Mutating a helical minibinder against a bacterial PIN domain protein

The target was a bacterial PIN domain-containing protein, possibly a single domain of it. Its site was mostly helical, combining hydrophobic side chains with charged neighbours and a polar loop.

Target sequence: MQNVALIDSGPVVALFNTNDRFHKSTYKFIKSYKGSLFSSWPVVTEVVYLLSFSIDAQSDFLEWIERGSIQILDIQLEDLRYIKTRMKKYSDLSMDLADASLMCIAERQGIERIISIDSDFSIYKTLKGKFLQNLLKV

Starting binder, 77 residues: SEEVERELERMERLYDEVLARKQELRARIAAGQEQKREELARLEHLNNRIVIALLAGEPDSDVEAEYERIVAAGRRQ

Predicted starting complex, target first:
């Protein structure tokens, strides 16, 4: 069995912003996690934006990525039909590109688990009508 | 190895100490001690170095000395 999970921007920002109320719980969870982590380039961009208070924090995050801590997957032009449809479907929750890109990767890679602080992933369904299992308990 | 494990354990304790020190500095800055912002910024960067090393399971031999330099510099004012 593969031990794989997606990771959203929230936990990553919490890891690199110790003023975040979820910092210690996120650190503890990620340290104990023994599987592979996947994310998307839209999520990386969002983390960099949310860490804009410090160039050092942005650089430290990118170093963590560079060391291979998370495998970052691309979104292709053919994925945009799926992404547009999902963003429209969940427009009342303001599903952004980062959220939609993770759902896209989940569908494409058969990944069923996610690490997220955001409760909206309990609402987003895959095309097969399933929810991703959120491993982070806050 | 046991040496690596001991270093990681020391780094875990340093991580906790850095978090506590940053919290103290934030309170001082909120009370008007603006000169503490530079020390806080240096500790924020050090904290990230410690986290990256701990998550990788790879000791960073310079973090302890850097912490002492940061604190010592902050006390000189």
């Amino acid at each position: 069995m593969q031990n794989v999970a997606l990771i959203d921007s929230g936990p990553v920002v919490a890891l690199f912003n110790t003023n975040d109320r979820f910092h210690k719980s996120t650190y503890k969870f990620i340290k104990s996690y023994k599987g592979s982590l996947f994310s998307s380039w839209p999520v990386v961009t969002e983390v960099v934006y949310l860490l804009s208070f410090s160039i050092d924090a942005q650089s430290d995050f990118l170093e963590w990525i560079e060391r291979g801590s998370i495998q970052i997957l691309d979104i292709q032009l053919e994925d945009l039909r799926y992404i547009k449809t999902r963003m429209k479907k969940y427009s009342d929750l303001s599903m952004d590109l980062a959220d939609a890109s993770l759902m896209c990767i989940a569908e494409r890679q058969g990944i069923e688990r996610i690490i997220s602080i955001d409760s909206d992933f309990s609402i987003y369904k895959t095309l097969k009508g399933k929810f991703l299992q959120n491993l982070l308990k806050v | 190895s046991e040496e690596v494990e001991r270093e990681l354990e020391r780094m875990e304790r340093l991580y906790d100490e850095v978090l506590a020190r940053k919290q103290e500095l934030r309170a001082r800055i909120a009370a008007g001690q603006e000169q503490k912002r530079e020390e806080l910024a240096r500790l924020e960067h050090l904290n990230n170095r410690i986290v990256i090393a701990l998550l990788a399971g790879e000791p960073d031999s310079d973090v302890e000395a850097e912490y002492e330099r940061i604190v010592a510099a902050g006390r000189r004012q």

On the target, Leu15, Phe16, Tyr27, Ile30 and Trp64 supplied the hydrophobic surface, while Thr18 and Asn19 lay in the loop. The binder met them with its first two helices. Nothing was tested in the laboratory; all structures and effects on binding were model predictions. Each variant was made from the current lead, initially the starting design. Residues below belong to the binder unless marked as the target's.

1. The first variant combined Y15M, N47T and I52Q. In helix 1, Tyr15 hydrogen-bonded to target His23 and rested against target Tyr27. In helix 2, Asn47 grazed the site, while Ile52 lay against target Phe16, Asp60, Trp64 and Arg67. The variant was predicted to bind far worse and could not be placed reliably. A polar glutamine may have been unsuited to the aromatic surface facing position 52.

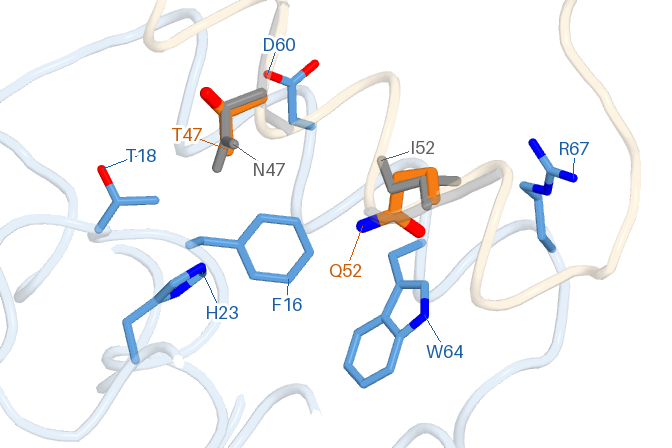
I52Q and N47T overlaid on the earlier pose near target Phe16, Thr18 and Trp64, with old side chains gray, new ones orange and target residues blue. Each close-up shows one of several predicted models, with close polar atoms joined by dashes; the text follows the consensus of the predictions, so the two can differ.

2. Next came V4I, Q23E and N47L. Val4 and Gln23 in helix 1 had no lasting target contact, and Asn47 only brushed target Thr18 and His23. Predicted to bind better, this variant became the current lead. Leu47 settled against target Thr18, Lys22 and Glu44 gained hydrogen bonds to target Asn19, and Asn48 gained one to the backbone of target Phe16, although target Thr18 lost its bonds to Lys22 and Arg26. Leucine plausibly suited the threonine's methyl group, but no mutation was tested alone.

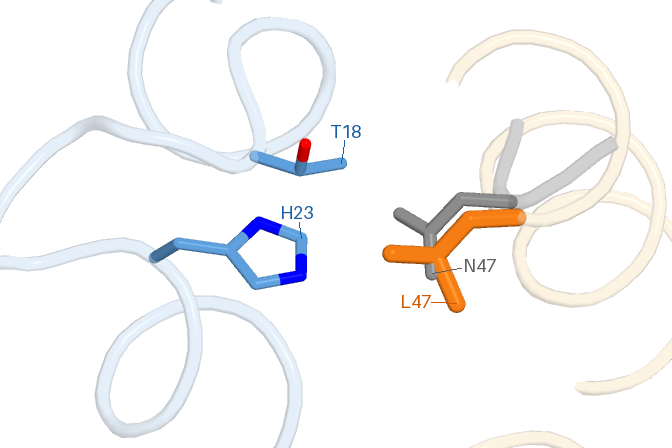
N47L beside target Thr18 and His23.

3. K22H, L47N, I52Q and L55F were tried together. Lys22 and Leu47 contacted the target loop, Ile52 met target Phe16 and Trp64, and Leu55 nestled among target Leu15, Tyr27, Ile30, Lys31 and Trp64. Predicted binding was far worse, with no dependable arrangement of the complex. Added polarity at 52 and bulk at 55 may have spoiled the hydrophobic fit.

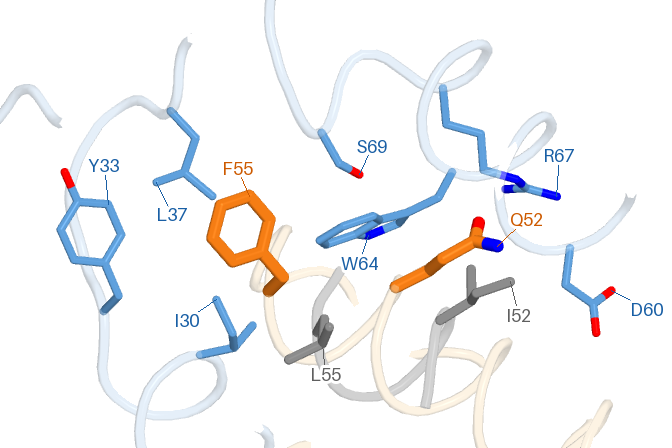
L55F and I52Q near target Ile30, Trp64 and Arg67.

4. This variant carried E12Y, L47M and A56Y. Glu12 in helix 1 hydrogen-bonded to target Tyr27 and formed a salt bridge with target Lys31; Leu47 touched target Thr18, and Ala56 had no regular partner. It was predicted to bind far worse. Its position was too uncertain to assign contacts, though tyrosine could not have preserved the charge pair.

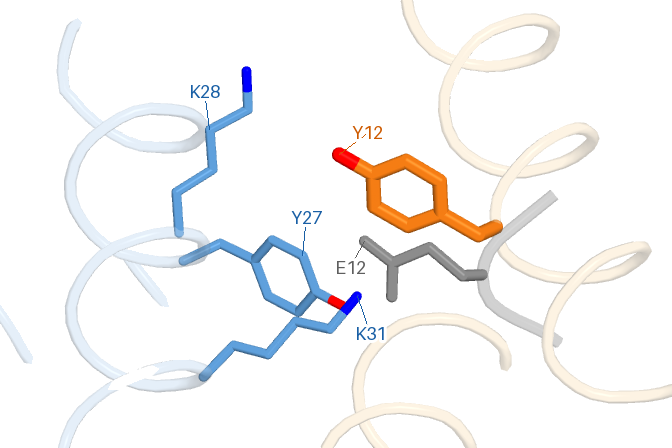
E12Y with target Tyr27, Lys28 and Lys31.

5. Y15V, L47P and L54Y changed Tyr15 and Leu54, both resting on target Tyr27, and Leu47 beside target Thr18. The model predicted far worse binding and found no convincing placement. Proline lacks the backbone hydrogen that a helix needs for bonding, so it may have distorted helix 2.

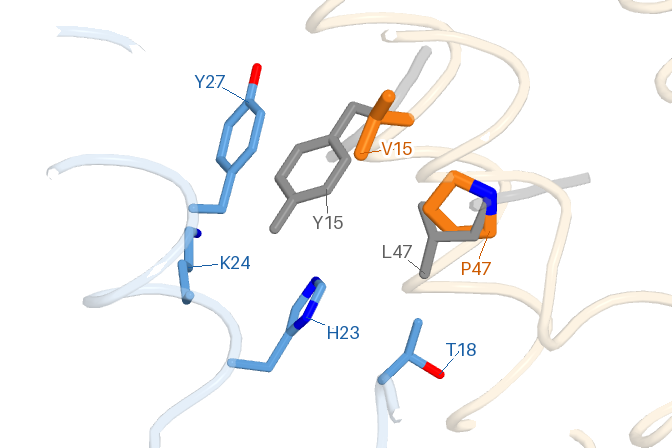
Y15V and L47P overlaid on the earlier pose near target Thr18, His23 and Tyr27.

6. The mutations were E12A, E23Y, R26F and E44R. Glu12 paired with target Lys31, Glu23 skimmed target Asn19, and both Arg26 and Glu44 hydrogen-bonded to that asparagine. The combination was predicted to bind far worse. No trustworthy complex emerged, but replacing several polar partners at once was a plausible cause.

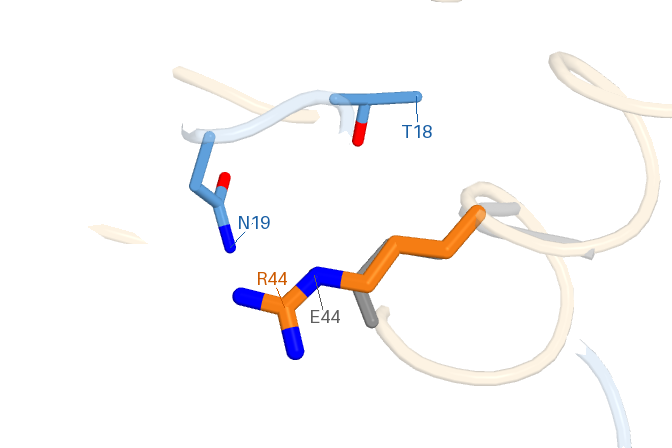
E44R overlaid on the earlier pose beside target Thr18 and Asn19.

7. E12S, L19D and I52Y replaced Glu12, the partner of target Tyr27 and Lys31; Leu19, which leaned on target Lys24; and Ile52, over target Phe16 and Trp64. Binding was predicted to be far worse, and the geometry remained unresolved. Tyrosine may have been too large at 52, while aspartate removed a nonpolar surface at 19.

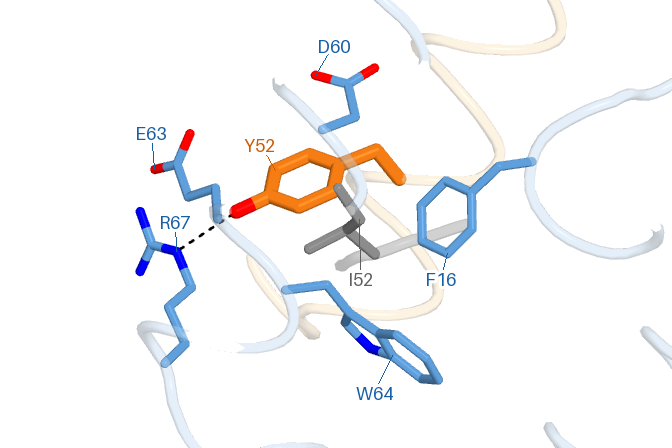
I52Y among target Phe16, Glu63, Trp64 and Arg67.

8. Y15H and K22I were joined by D60P. Tyr15 hydrogen-bonded to target His23 and Lys22 to target Asn19, whereas the binder's own Asp60, in a loop, made no sustained contact. This variant was predicted to bind worse. His15 still lay against target Tyr27, but Ile22 only grazed target Thr18, and both hydrogen bonds disappeared. So did those from Glu44 to target Asn19 and from Asn48 to the target backbone, suggesting that a thinner polar network was the cost.

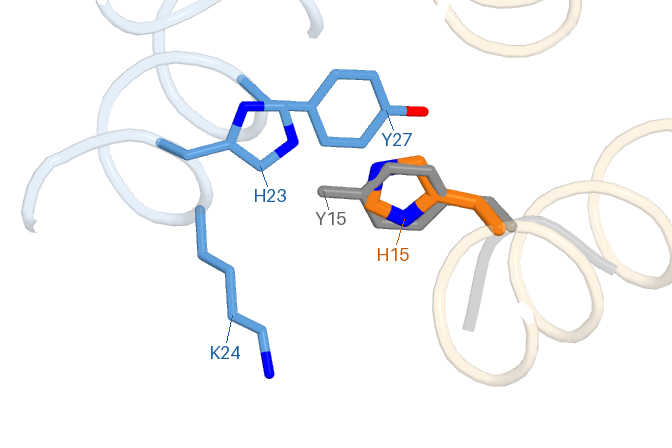
Y15H near target His23, Lys24 and Tyr27.

9. L19S, H45R and A56D followed. Leu19 contacted target Lys24, His45 in helix 2 touched target Asp56 and hydrogen-bonded to target Asp60, and Ala56 had no stable contact. The prediction was for far worse binding, without a reliable docking position. Arginine might seem a natural partner for aspartates, so charge at 45 offered no simple explanation.

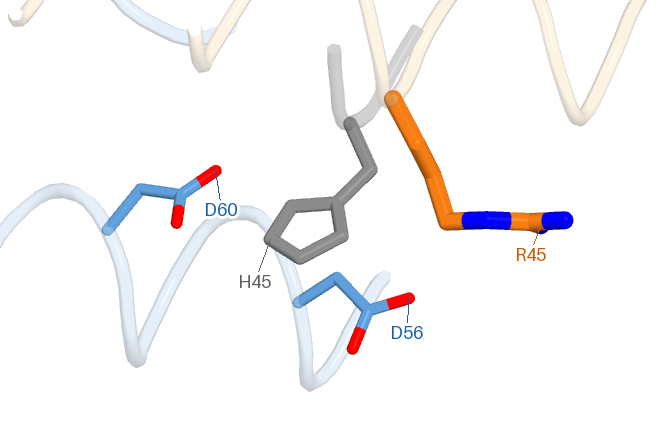
H45R beside target Asp56 and Asp60.

10. R26S, I52H and L55Y altered Arg26, bonded to target Asn19, and Ile52 and Leu55, which shared the hydrophobic surface around target Trp64. The variant was predicted to bind far worse. Ser26 lost touch with the target. His52 and Tyr55 both hydrogen-bonded to target Ser69, but His52 left target Phe16, and Tyr55 left target Leu15 and Tyr27. New polar bonds apparently could not repay the lost contacts.

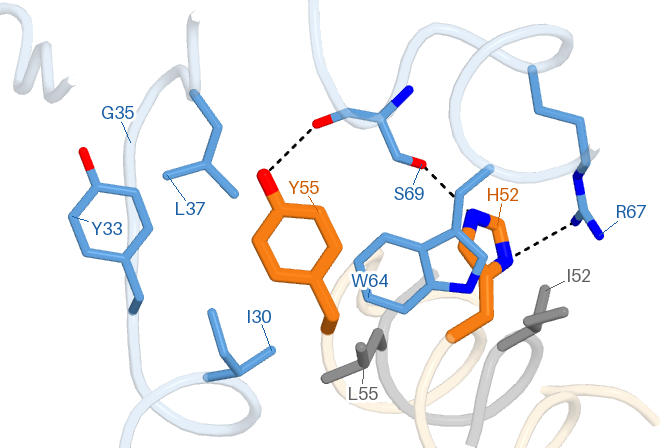
L55Y and I52H near target Ile30, Leu37, Trp64, Arg67 and Ser69.

11. E12I, K22Q and R26Y all fell in helix 1, where Glu12 engaged target Tyr27 and Lys31, and Lys22 and Arg26 bonded to target Asn19. Predicted binding was worse. Ile12 still touched target Lys31 but could not pair with its charge, while Gln22 and Tyr26 scarcely reached the target loop. Lost polar interactions again seemed the likely reason.

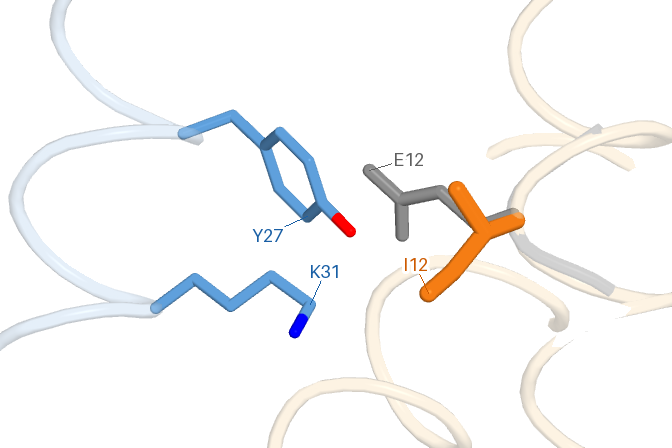
E12I with target Tyr27 and Lys31.

12. This variant introduced D16E, L19F, V51I and G57D. In helix 1, Asp16 just reached target Lys24 and Leu19 rested on it. Val51 in helix 2 met target Leu15 and Tyr27, and the loop residue Gly57 had no steady partner. The variant was predicted to bind better, and all four mutations passed into the current lead. Glu16 formed a salt bridge with target Lys24, Phe19 covered target His23 and Lys24, Ile51 kept valine's partners, and Asp57 brushed target Lys31. Longer side chains of similar chemistry may have closed small gaps, though their contributions could not be separated.

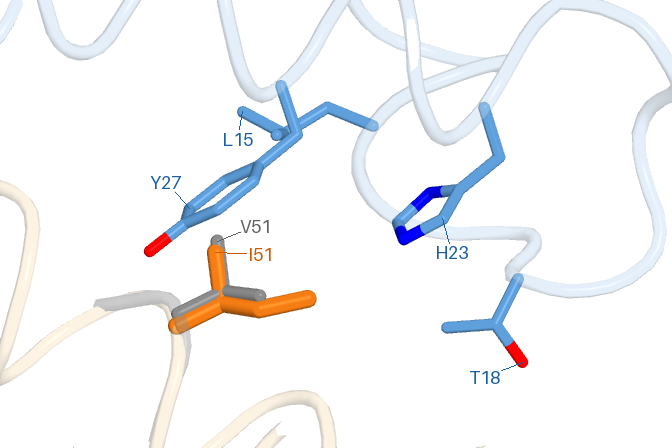
V51I near target Leu15, Thr18, His23 and Tyr27.

13. E16R, I51Y, I52V and L54P came together. Glu16 paired with target Lys24, Ile51 and Ile52 covered the hydrophobic surface, and Leu54 lightly touched target Tyr27 and Lys31. Far worse binding was predicted, with no credible placement. Charge repulsion at 16, altered shapes at 51 and 52, and a proline in helix 2 were all possible causes.

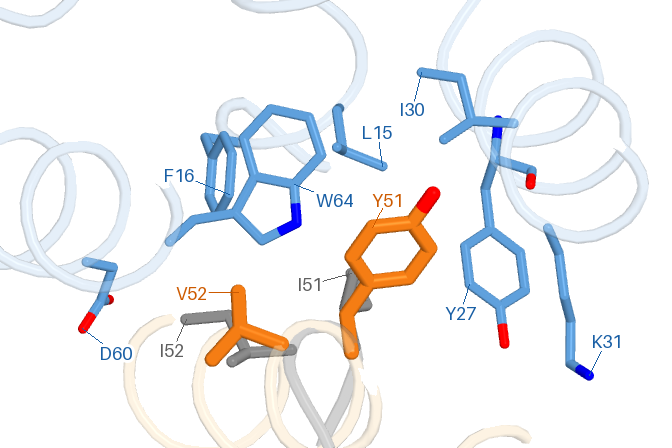
I51Y and I52V overlaid on the earlier pose near target Leu15, Phe16, Tyr27 and Trp64.

14. The next set was E16P, H45F, D57N and E58D. Glu16 and the loop residue Glu58 formed salt bridges with target Lys24 and Arg67 respectively, His45 bonded to target Asp60, and Asp57 grazed target Lys31. The variant was predicted to bind far worse, and its contacts could not be established. Proline may have disturbed helix 1, and phenylalanine could not supply histidine's hydrogen bond.

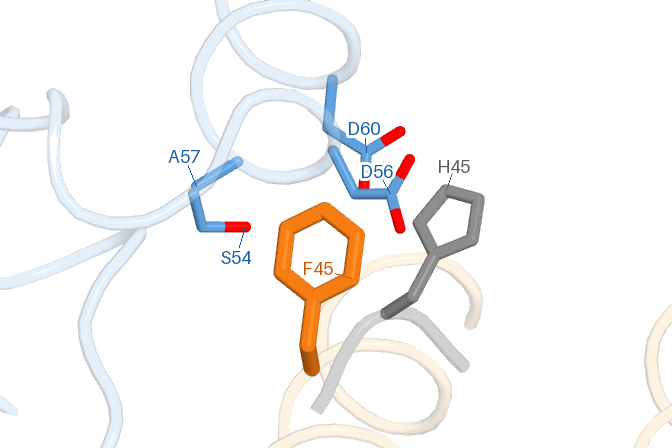
H45F beside target Ser54, Asp56, Ala57 and Asp60.

15. F19L and K22M accompanied A53L and E64R. Phe19 covered target His23 and Lys24, and Lys22 bonded to target Thr18 and Asn19; Ala53 in helix 2 and Glu64 in helix 3 made no persistent contact. Predicted binding was about the same, so the current lead stayed. Leu19 contacted target Thr18, His23 and Lys24, while Met22 lay on target Thr18 without lysine's hydrogen bonds. New links from Arg26 to target Thr18, and from Asp57 and the Leu54 backbone to target Lys31, may have compensated.

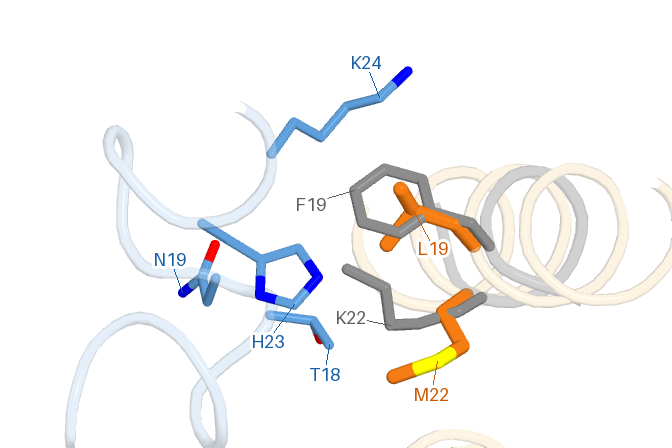
F19L and K22M with target Thr18, Asn19, His23 and Lys24.

16. E16W, H45G, N48V and E58K replaced the partners of target Lys24 (Glu16), Asp60 (His45 and Asn48) and Arg67 (Glu58). This design was predicted to bind far worse. Trp16 spread over target Lys24, Tyr27 and Lys28, and Val48 touched target Phe16 and Asp60 without hydrogen bonding. Gly45 and Lys58 disengaged, and Ile52 slipped off target Trp64 and Arg67, suggesting that the polar contacts had helped seat helix 2.

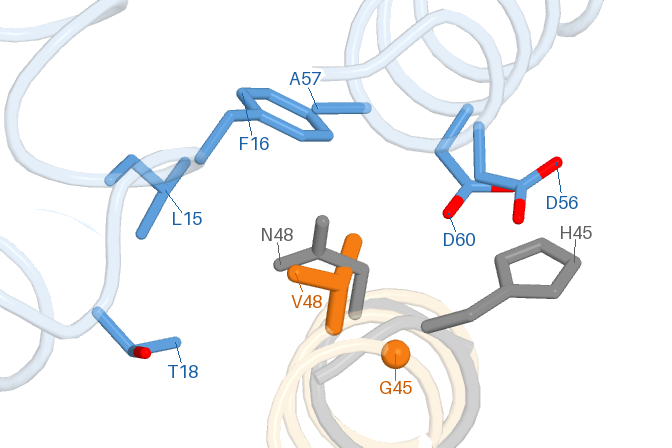
N48V and H45G near target Phe16, Asp56 and Asp60.

17. E12D, Y15L, N48Q and L54F were combined. Glu12 paired with target Lys31, Tyr15 bonded to target His23, Asn48 bonded to target Asp60 and the backbone of target Phe16, and Leu54 skimmed target Tyr27. The model predicted far worse binding and left the complex ill-defined. The mutations at 12 and 48 preserved chemistry but changed reach, which may have mattered alongside the loss of the tyrosine.

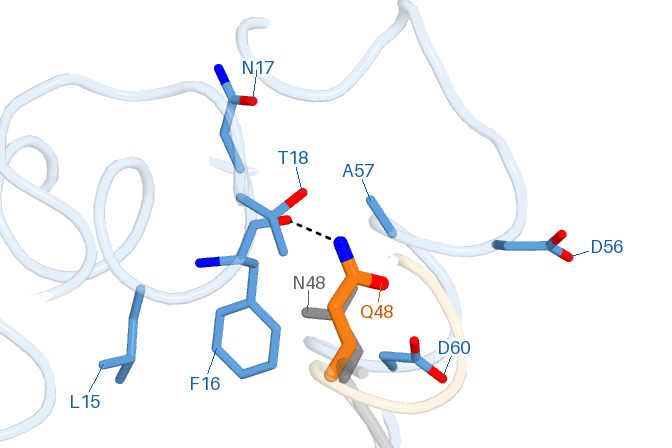
N48Q among target Phe16, Thr18 and Asp60.

The best design was variant 12, which carried V4I, D16E, L19F, Q23E, N47L, V51I and G57D. It was predicted to bind far better than the start, and its interface was modelled with confidence.

Final binder: SEEIERELERMERLYEEVFARKEELRARIAAGQEQKREELARLEHLLNRIIIALLADEPDSDVEAEYERIVAAGRRQ

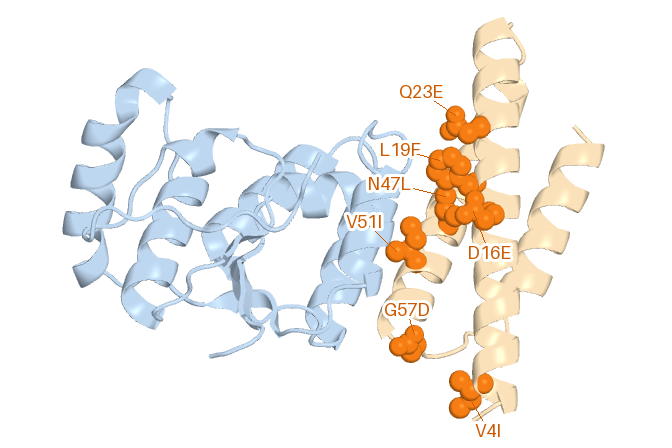
The whole final complex, with the target pale blue, the binder pale orange and side chains that differ from the start as orange spheres.

The predictions favored an aliphatic core on helix 2: Ile51 against target Leu15 and Tyr27, Ile52 against target Phe16 and Trp64, and Leu55 spanning target Tyr27, Ile30 and Trp64, with Leu47 on target Thr18. On helix 1, they favored Tyr15, offering a ring to target Tyr27 and a hydrogen bond to target His23, and phenylalanine or leucine at 19.

Around that core, they favored matched polar partners: His45 and Asn48 for target Asp60, Glu44 for target Asn19, and glutamates at 12, 16 and 58 for target Lys31, Lys24 and Arg67. Lys22 and Arg26 served the target loop, although methionine at 22 was tolerated in one combination. The predictions argued against polar or aromatic residues at 52, aromatic rings at 51 or 55, small polar residues at 19, prolines within the contact helices, and removing the salt bridges. Because every variant carried several mutations, these preferences remained inferences from combinations.